# Mutations in a minibinder against a GNAT family acetyltransferase

The target was an acetyltransferase (GNAT) family protein from Eubacteriales.

Target sequence: MNLIRTNAPDARLSKDLRFLQETCNEYDHISFSFPLEEECICCLLYENERLLSALIAFFTDSDTMECYGCTLPGERQKGHFTVLLKELVNDYPDCDFLFPVYDNCRDGIKTLQAMEASFCYTEHFMERSIPVSAKSGLEEENKERKDLTISYHKNSDDQICYEFFKDKEAVGMCSLDIQEKSAYLFGFEISEPLRGQGLGTACLGLFLKTYTSQTIYLQVSGDNLPAVALYQKAGFKIRESLSYYLY

Starting minibinder sequence: RKKIKELIKKVKKGREINFPSLRFLLNFLKKKGEKKLSEALLDYFEKKREKMKEFFKEVKEEAKKL

The two are predicted to dock like this:
Amino acid sequence: MNLIRTNAPDARLSKDLRFLQETCNEYDHISFSFPLEEECICCLLYENERLLSALIAFFTDSDTMECYGCTLPGERQKGHFTVLLKELVNDYPDCDFLFPVYDNCRDGIKTLQAMEASFCYTEHFMERSIPVSAKSGLEEENKERKDLTISYHKNSDDQICYEFFKDKEAVGMCSLDIQEKSAYLFGFEISEPLRGQGLGTACLGLFLKTYTSQTIYLQVSGDNLPAVALYQKAGFKIRESLSYYLY
Amino acid sequence: RKKIKELIKKVKKGREINFPSLRFLLNFLKKKGEKKLSEALLDYFEKKREKMKEFFKEVKEEAKKL
């Protein structure tokens, strides 16, 4: 077993890291990449010329590191990751370590739980596919909310800002980065004093009637239960989820 | 260390903060074949990452008060 510690992996080590990444992505059915574009601290465990396990970390502030680890599938449950983690913790004993992991990465989550890392929250990546039929019962929702209007302006060629009004009162907003066949929705919000009155459902429904030819993506915290429920009611489905663990 | 984790939760509850992971969002969109959409989002999320750095500075300052 040979432990390598570096801040600047050469071409050989980078190639081995990409192979490890691709192998683990295939096995775990995930799609992460090591953050090698950052100023990383790399902890690598080799057996001869074979990379068995890696822990890659970088500072997000003065006392917190964002960490990414994986171990070859046939080499798991042998303490390899623990060796790498001890190396990192010994060098940075005053840091907290934040581990983002896909919710479906069972071995990754089991490892973090065995280390007694604390779950922080989950982030959902959601998608609303182009509707199969615009003729379904959605017409009645539109007719019942004649008091709602949308105004908009462009920030750039590809970004549109929206405001929602009830009669003449501003009640919410959202933004859309839009392409011909797809869009990313962000910043959807109902004014805090007006929440809990069905305005979120009504405004989002009205907004989505305009975008019948784009697949829409968004990102939402799993802690934001009202927003998750609202997006699911609007036809968004959770496609991927990312959980954050703190050690 | 546990007090710091509890402090982070306290500050998070007092502010509705999400930790967007631009790397994972871009990977998700790349899998969907959304290169142009990914490129359009970069500036927005770079500004959001700056806000997250400010959040961690606030947590550090609150920890010093304890």

All structures and outcomes here were predicted by computation, and none was tested in the laboratory.

## K12L+N18T+P20F+L37F

Our model estimated that K12L+N18T+P20F+L37F diminished binding relative to the starting design, which remained the incumbent. Leu12 could not keep the salt bridge from binder Lys12 to target Asp223. In the binder's loops, Thr18 only grazed the target, while Phe20 rested against target Gln219. Binder Leu37 had touched target Asp177, Gln179, Ala183, Tyr184 and Tyr217, of which Phe37 retained only Gln179. The loss could not be assigned to any one mutation.

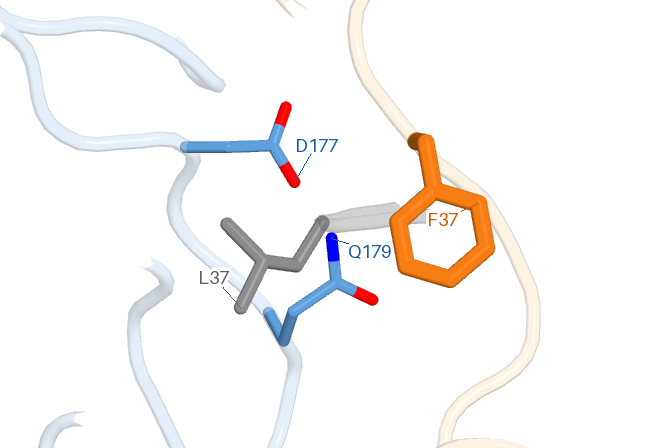
L37F beside target Asp177 and Gln179, with the old binder laid onto the new pose, the old side chain gray, the new one orange and target residues blue. These views use one predicted model apiece and draw its polar contacts as dashes; the text goes by what most predictions agree on, which may be fewer bonds.

## N18Y

The predicted binding call for N18Y was a large gain. Binder Asn18 had only brushed target Tyr121, Glu123 and Ser221. Tyrosine lay along the target strand at Gln219, Val220 and Ser221 and hydrogen-bonded to the Gln219 backbone. The pose shifted, adding hydrogen bonds from binder Lys12 to the target Cys120 backbone and from the binder Ile17 backbone to target Ser221. The larger aromatic side chain probably anchored a loosely seated loop. This design became the incumbent.

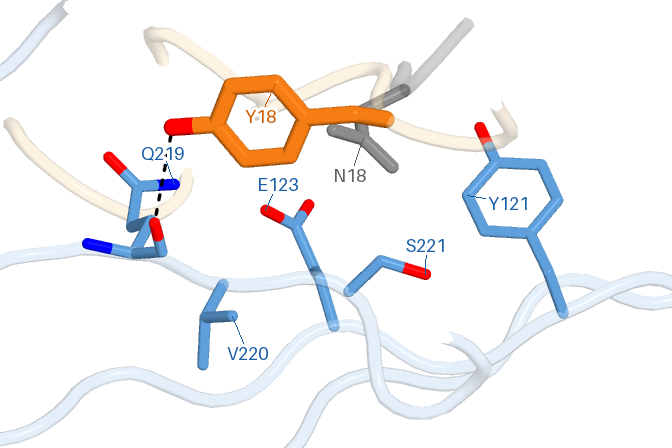
N18Y with target Tyr121, Glu123, Gln219, Val220 and Ser221.

## K5E

Scoring K5E suggested poorer predicted binding, and the incumbent stayed. Lys5, in the binder's first helix, had just reached target Ser118, whereas glutamate made no stable contact. The pose moved, and binder Lys12 and Ile17 lost their new hydrogen bonds, so the charge reversal may have acted indirectly.

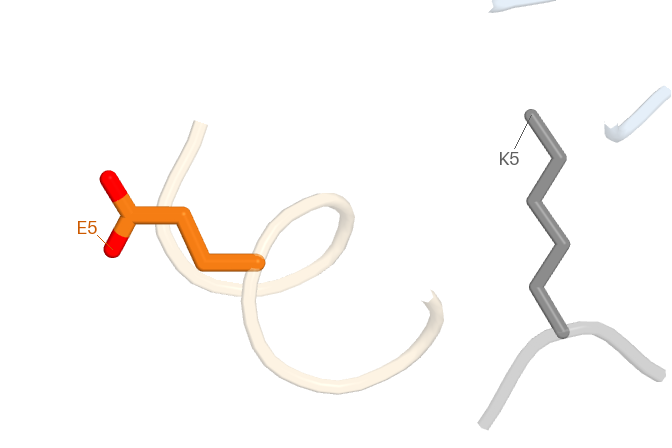
K5E, with the old binder laid onto the new pose and no target residue near enough to draw.

## M52Q

The model flagged M52Q as probably binding far more loosely than the incumbent, and it was discarded. Met52, in the binder's third helix, had lightly touched target Glu66, Leu98 and Tyr121; glutamine grazed only Leu98. Binder Ile8 also lost contact with target Cys120. A polar amide may have suited this partly hydrophobic site poorly, although such light contacts hardly explained the size of the loss.

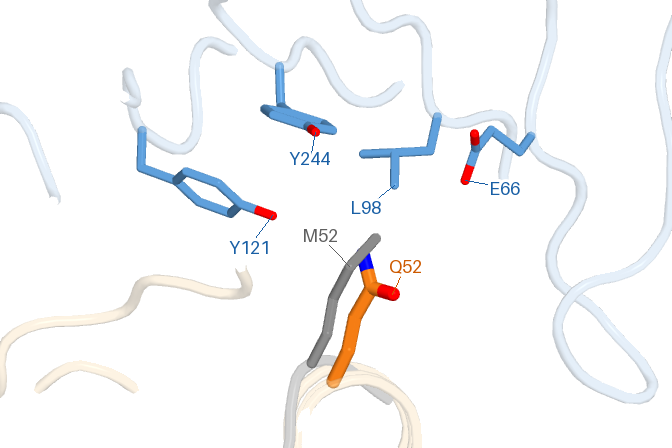
M52Q with target Glu66, Leu98, Tyr121 and Tyr244.

## L25A

In the L25A variant, predicted recognition of the target was far poorer than in the incumbent, which was retained. Leu25, in the binder's second helix, had packed against target Phe125 and Tyr184, aromatic rings that alanine scarcely reached. The pose shifted, and binder Lys12 and Ile17 lost their hydrogen bonds to target Cys120 and Ser221. In this background, leucine's bulk apparently helped hold the binder in position.

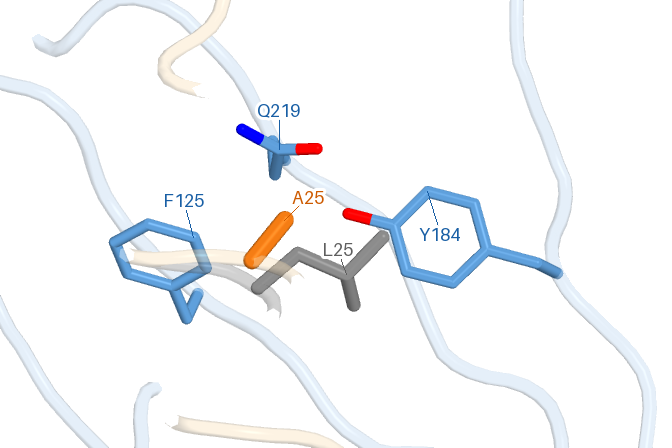
L25A with target Phe125, Tyr184 and Gln219.

## R15K

Our model estimated that R15K greatly diminished binding, so it was not kept. Neither side chain made steady target contact from this binder loop position, and the charge was unchanged. The pose nevertheless moved, and binder Ile17 lost its hold on target Tyr121, Ser221 and Asp223. Direct contacts at the mutated position offered no explanation.

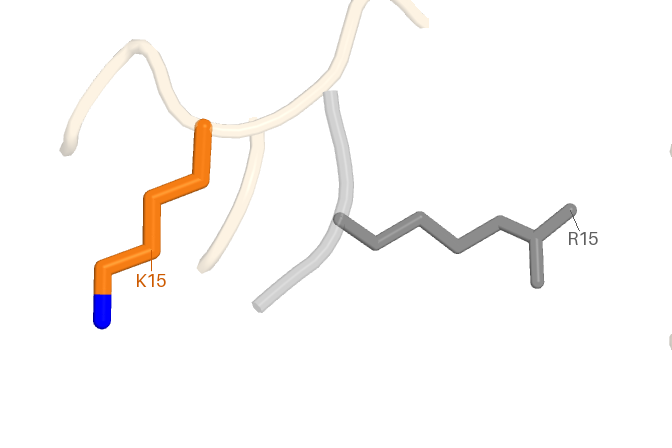
R15K, with the old binder laid onto the new pose and no target residue within drawing range.

## F56M

The computed binding call for F56M was a large loss, leaving the incumbent in place. Phe56, in the binder's third helix, had covered target Leu98, Cys120, Tyr121 and Leu246, while methionine reached only Leu246. A broad, rigid ring probably filled this hydrophobic patch better than a narrow, flexible chain.

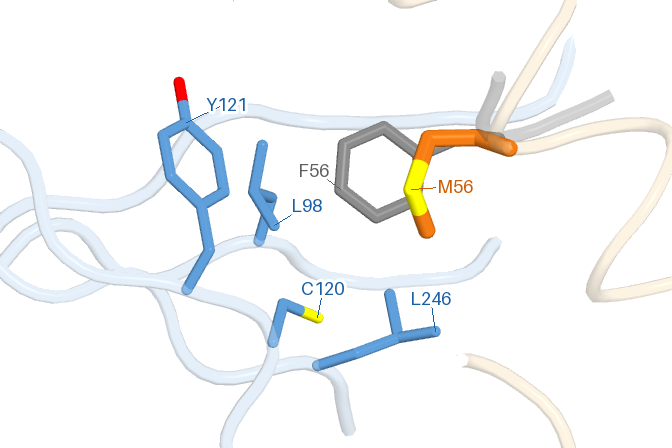
F56M with target Leu98, Cys120, Tyr121 and Leu246.

## L37F

Scoring L37F alone pointed to better predicted binding, and it joined N18Y in the incumbent. Binder Leu37 had by now only skimmed target Asp177 and Gln179, whereas phenylalanine packed against Gln179. Binder Tyr18 and the Phe19 backbone also gained contact with target Glu123. The same mutation had been part of the unsuccessful first design, but there it accompanied other changes and replaced a well-packed leucine, either of which could explain the difference.

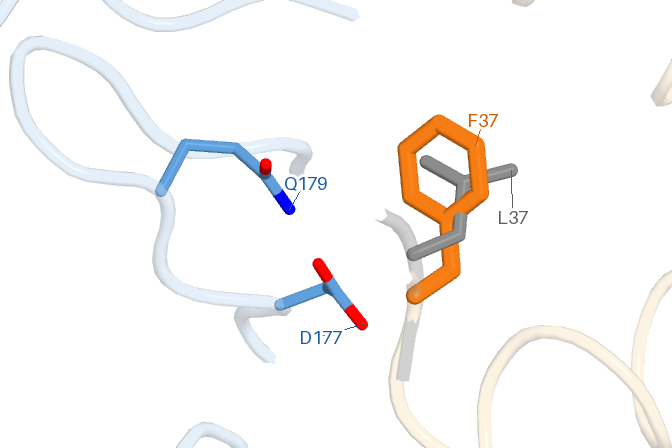
L37F with target Asp177 and Gln179.

## P20Y

P20Y was flagged as a design expected to bind far more loosely than the incumbent, and was dropped. Binder Pro20 had rested on target Gln219, and tyrosine kept that contact while adding Glu123. However, binder Tyr18 lost its packing on target Glu123 and its hydrogen bond to the Gln219 backbone. Proline's rigidity may have shaped the loop for its neighbors.

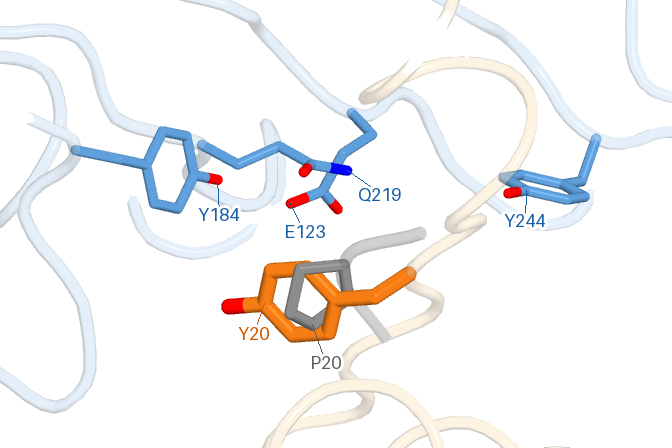
P20Y with target Glu123, Tyr184, Gln219 and Tyr244.

## P20R

In the P20R variant, modelled recognition was far poorer than in the incumbent, so proline stayed. The binder could not be placed reliably, leaving no contacts to compare with proline's packing on target Gln219. The result was again consistent with a loop that depended on proline's constrained backbone or compact size.

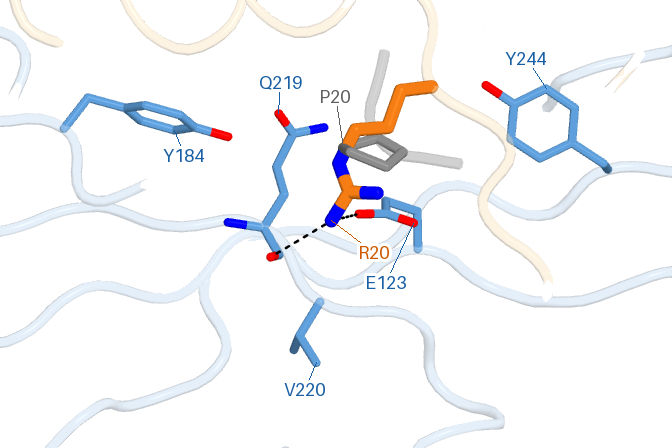
P20R with target Glu123, Tyr184, Gln219, Val220 and Tyr244.

## F24Y+K32Q+F56V+K57A

Our model estimated that F24Y+K32Q+F56V+K57A sharply diminished binding, and none was carried forward. Binder Tyr24 kept phenylalanine's contacts with target Tyr102, Phe125 and Leu242 but lost Glu123, Gln219, Glu240 and Ser241. Binder Val56 left the patch around target Leu98, and Ala57 gave up a salt bridge to target Asp61. Binder position 32 remained marginal. The retreat at position 56 echoed F56M, but the individual costs could not be separated.

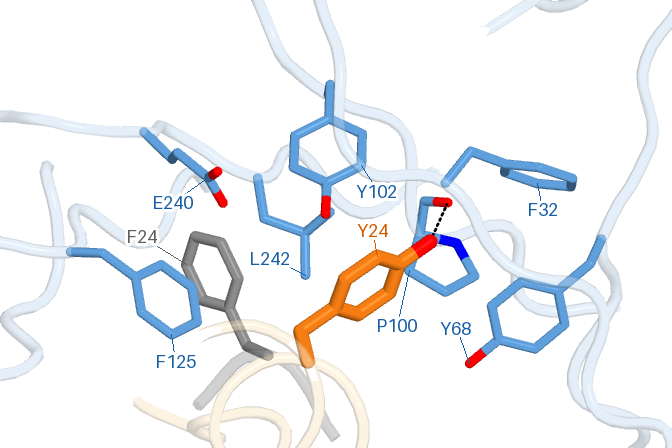
F24Y among target residues including Tyr102, Phe125, Glu240 and Leu242.

## R1K+L22K+L25A+K35G

The predicted binding call for R1K+L22K+L25A+K35G was a gain, and all four entered the incumbent. Binder Lys35 had leaned on target Gln179, whereas Gly35 hydrogen-bonded to it through the backbone, perhaps helped by glycine's flexibility. Neighboring binder Glu34 gained a hydrogen bond to the target Lys181 backbone. Binder Lys1 touched target Glu116 more lightly than arginine had, and position 22 still lacked steady contact.

Binder Ala25 packed on target Phe125 but lost Tyr184, while binder Leu29 also reached Phe125. L25A, harmful alone in an earlier background, was thus accommodated here, although no single mutation could be credited with the gain.

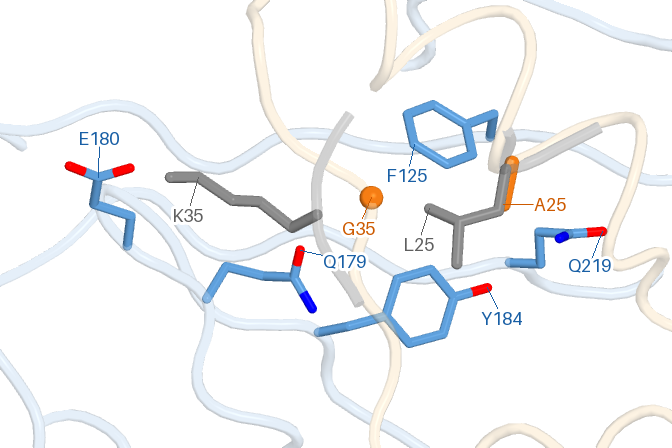
L25A and K35G with target Phe125, Gln179, Glu180, Tyr184 and Gln219.

## E34H+E39D+A40F+L41F

Scoring E34H+E39D+A40F+L41F suggested poorer binding in the model, and the incumbent stood. Binder His34 kept a hydrogen bond to target Ser182 but lost glutamate's bonds to the Lys181 and Ser182 backbone. Binder Phe40 and Phe41 reached no new partners despite their bulk, and Asp39, like Glu39, made no steady contact. Losing the carboxylate at position 34 was a plausible cause, though not an isolated one.

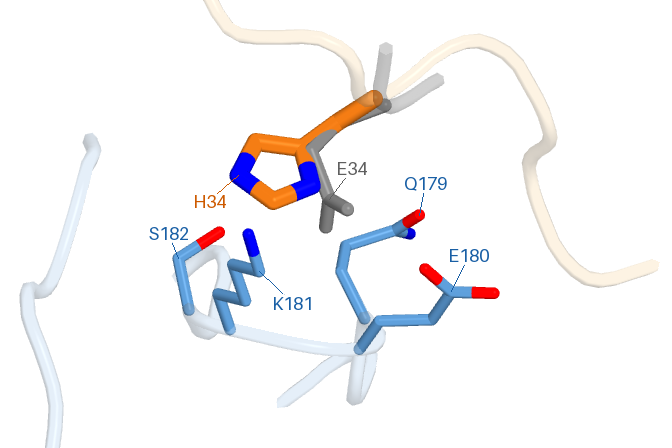
E34H with target Gln179, Glu180, Lys181 and Ser182.

## F28Y

The model flagged F28Y as probably indistinguishable from the incumbent in binding, and it was not adopted. Either binder ring packed against target Phe125, Tyr217, Arg239 and Glu240. The hydroxyl added a hydrogen bond to target Glu127, which may only have repaid the cost of removing those groups from water.

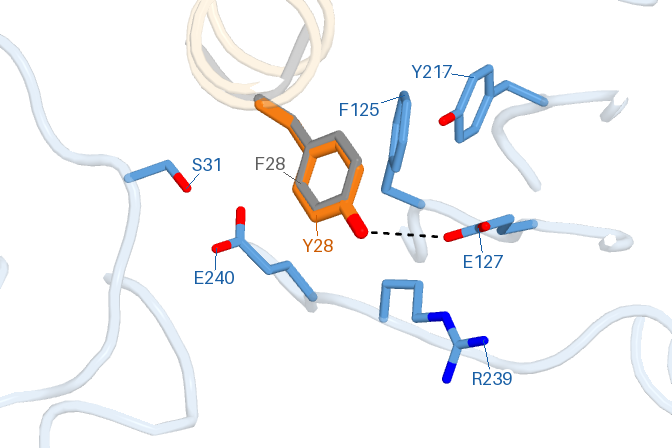
F28Y among target residues including Phe125, Glu127, Tyr217, Arg239 and Glu240.

## E34D

In the E34D variant, predicted recognition was about equal to that of the incumbent, which was kept. Binder Asp34 preserved the hydrogen bonds to target Lys181 and Ser182, and exchanged a close approach of like charges at target Glu180 for a bond to its backbone. Either carboxylate apparently suited this target loop.

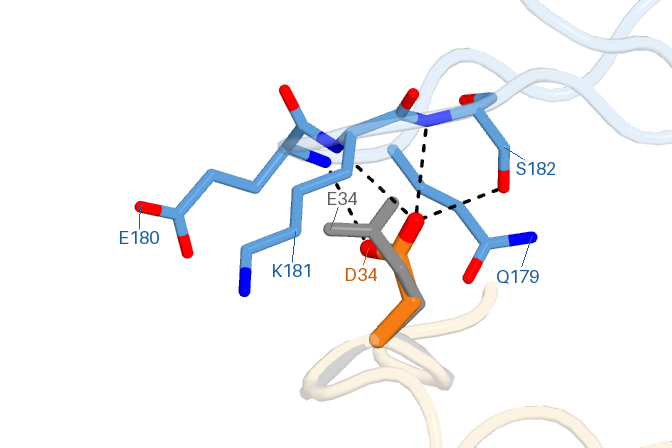
E34D with target Gln179, Glu180, Lys181 and Ser182.

## The final design and the target's preferences

The best design carried R1K+N18Y+L22K+L25A+K35G+L37F. It was predicted to bind far better than the starting design, with a confidently modelled interface.

Final sequence: KKKIKELIKKVKKGREIYFPSKRFALNFLKKKGEGKFSEALLDYFEKKREKMKEFFKEVKEEAKKL

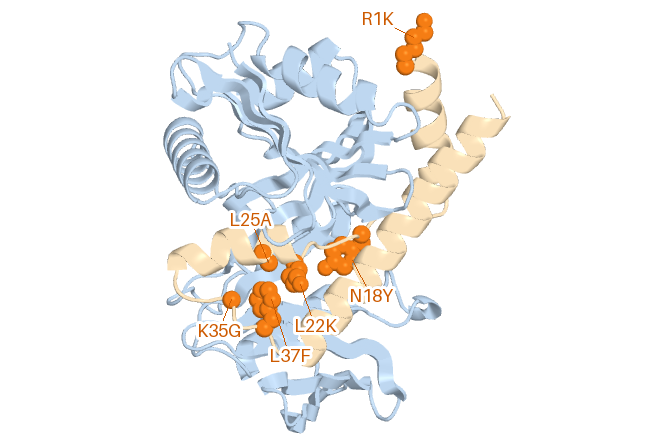
The final complex, with the target pale blue, the binder pale orange and side chains that differ from the start as orange spheres.

The predictions favored aromatic binder residues against the target's strands: Tyr18 along target Gln219 to Ser221, Phe56 on the patch around target Leu98, and phenylalanine or tyrosine at position 28 on target Phe125 and Tyr217. Binder Phe24 also packed broadly around target Phe125, although it was never mutated alone. In the binder's loops, they favored Pro20 and, facing target Gln179 to Ser182, Phe37 in the Tyr18 background. A carboxylate at position 34 and glycine at 35 appeared to suit that same target loop, on less direct evidence.

The predictions disfavored replacing binder Pro20 with a large residue, removing the ring at position 56, and making L25A in isolation. They also disfavored K5E, R15K and M52Q, so a position with little target contact was not necessarily free to vary.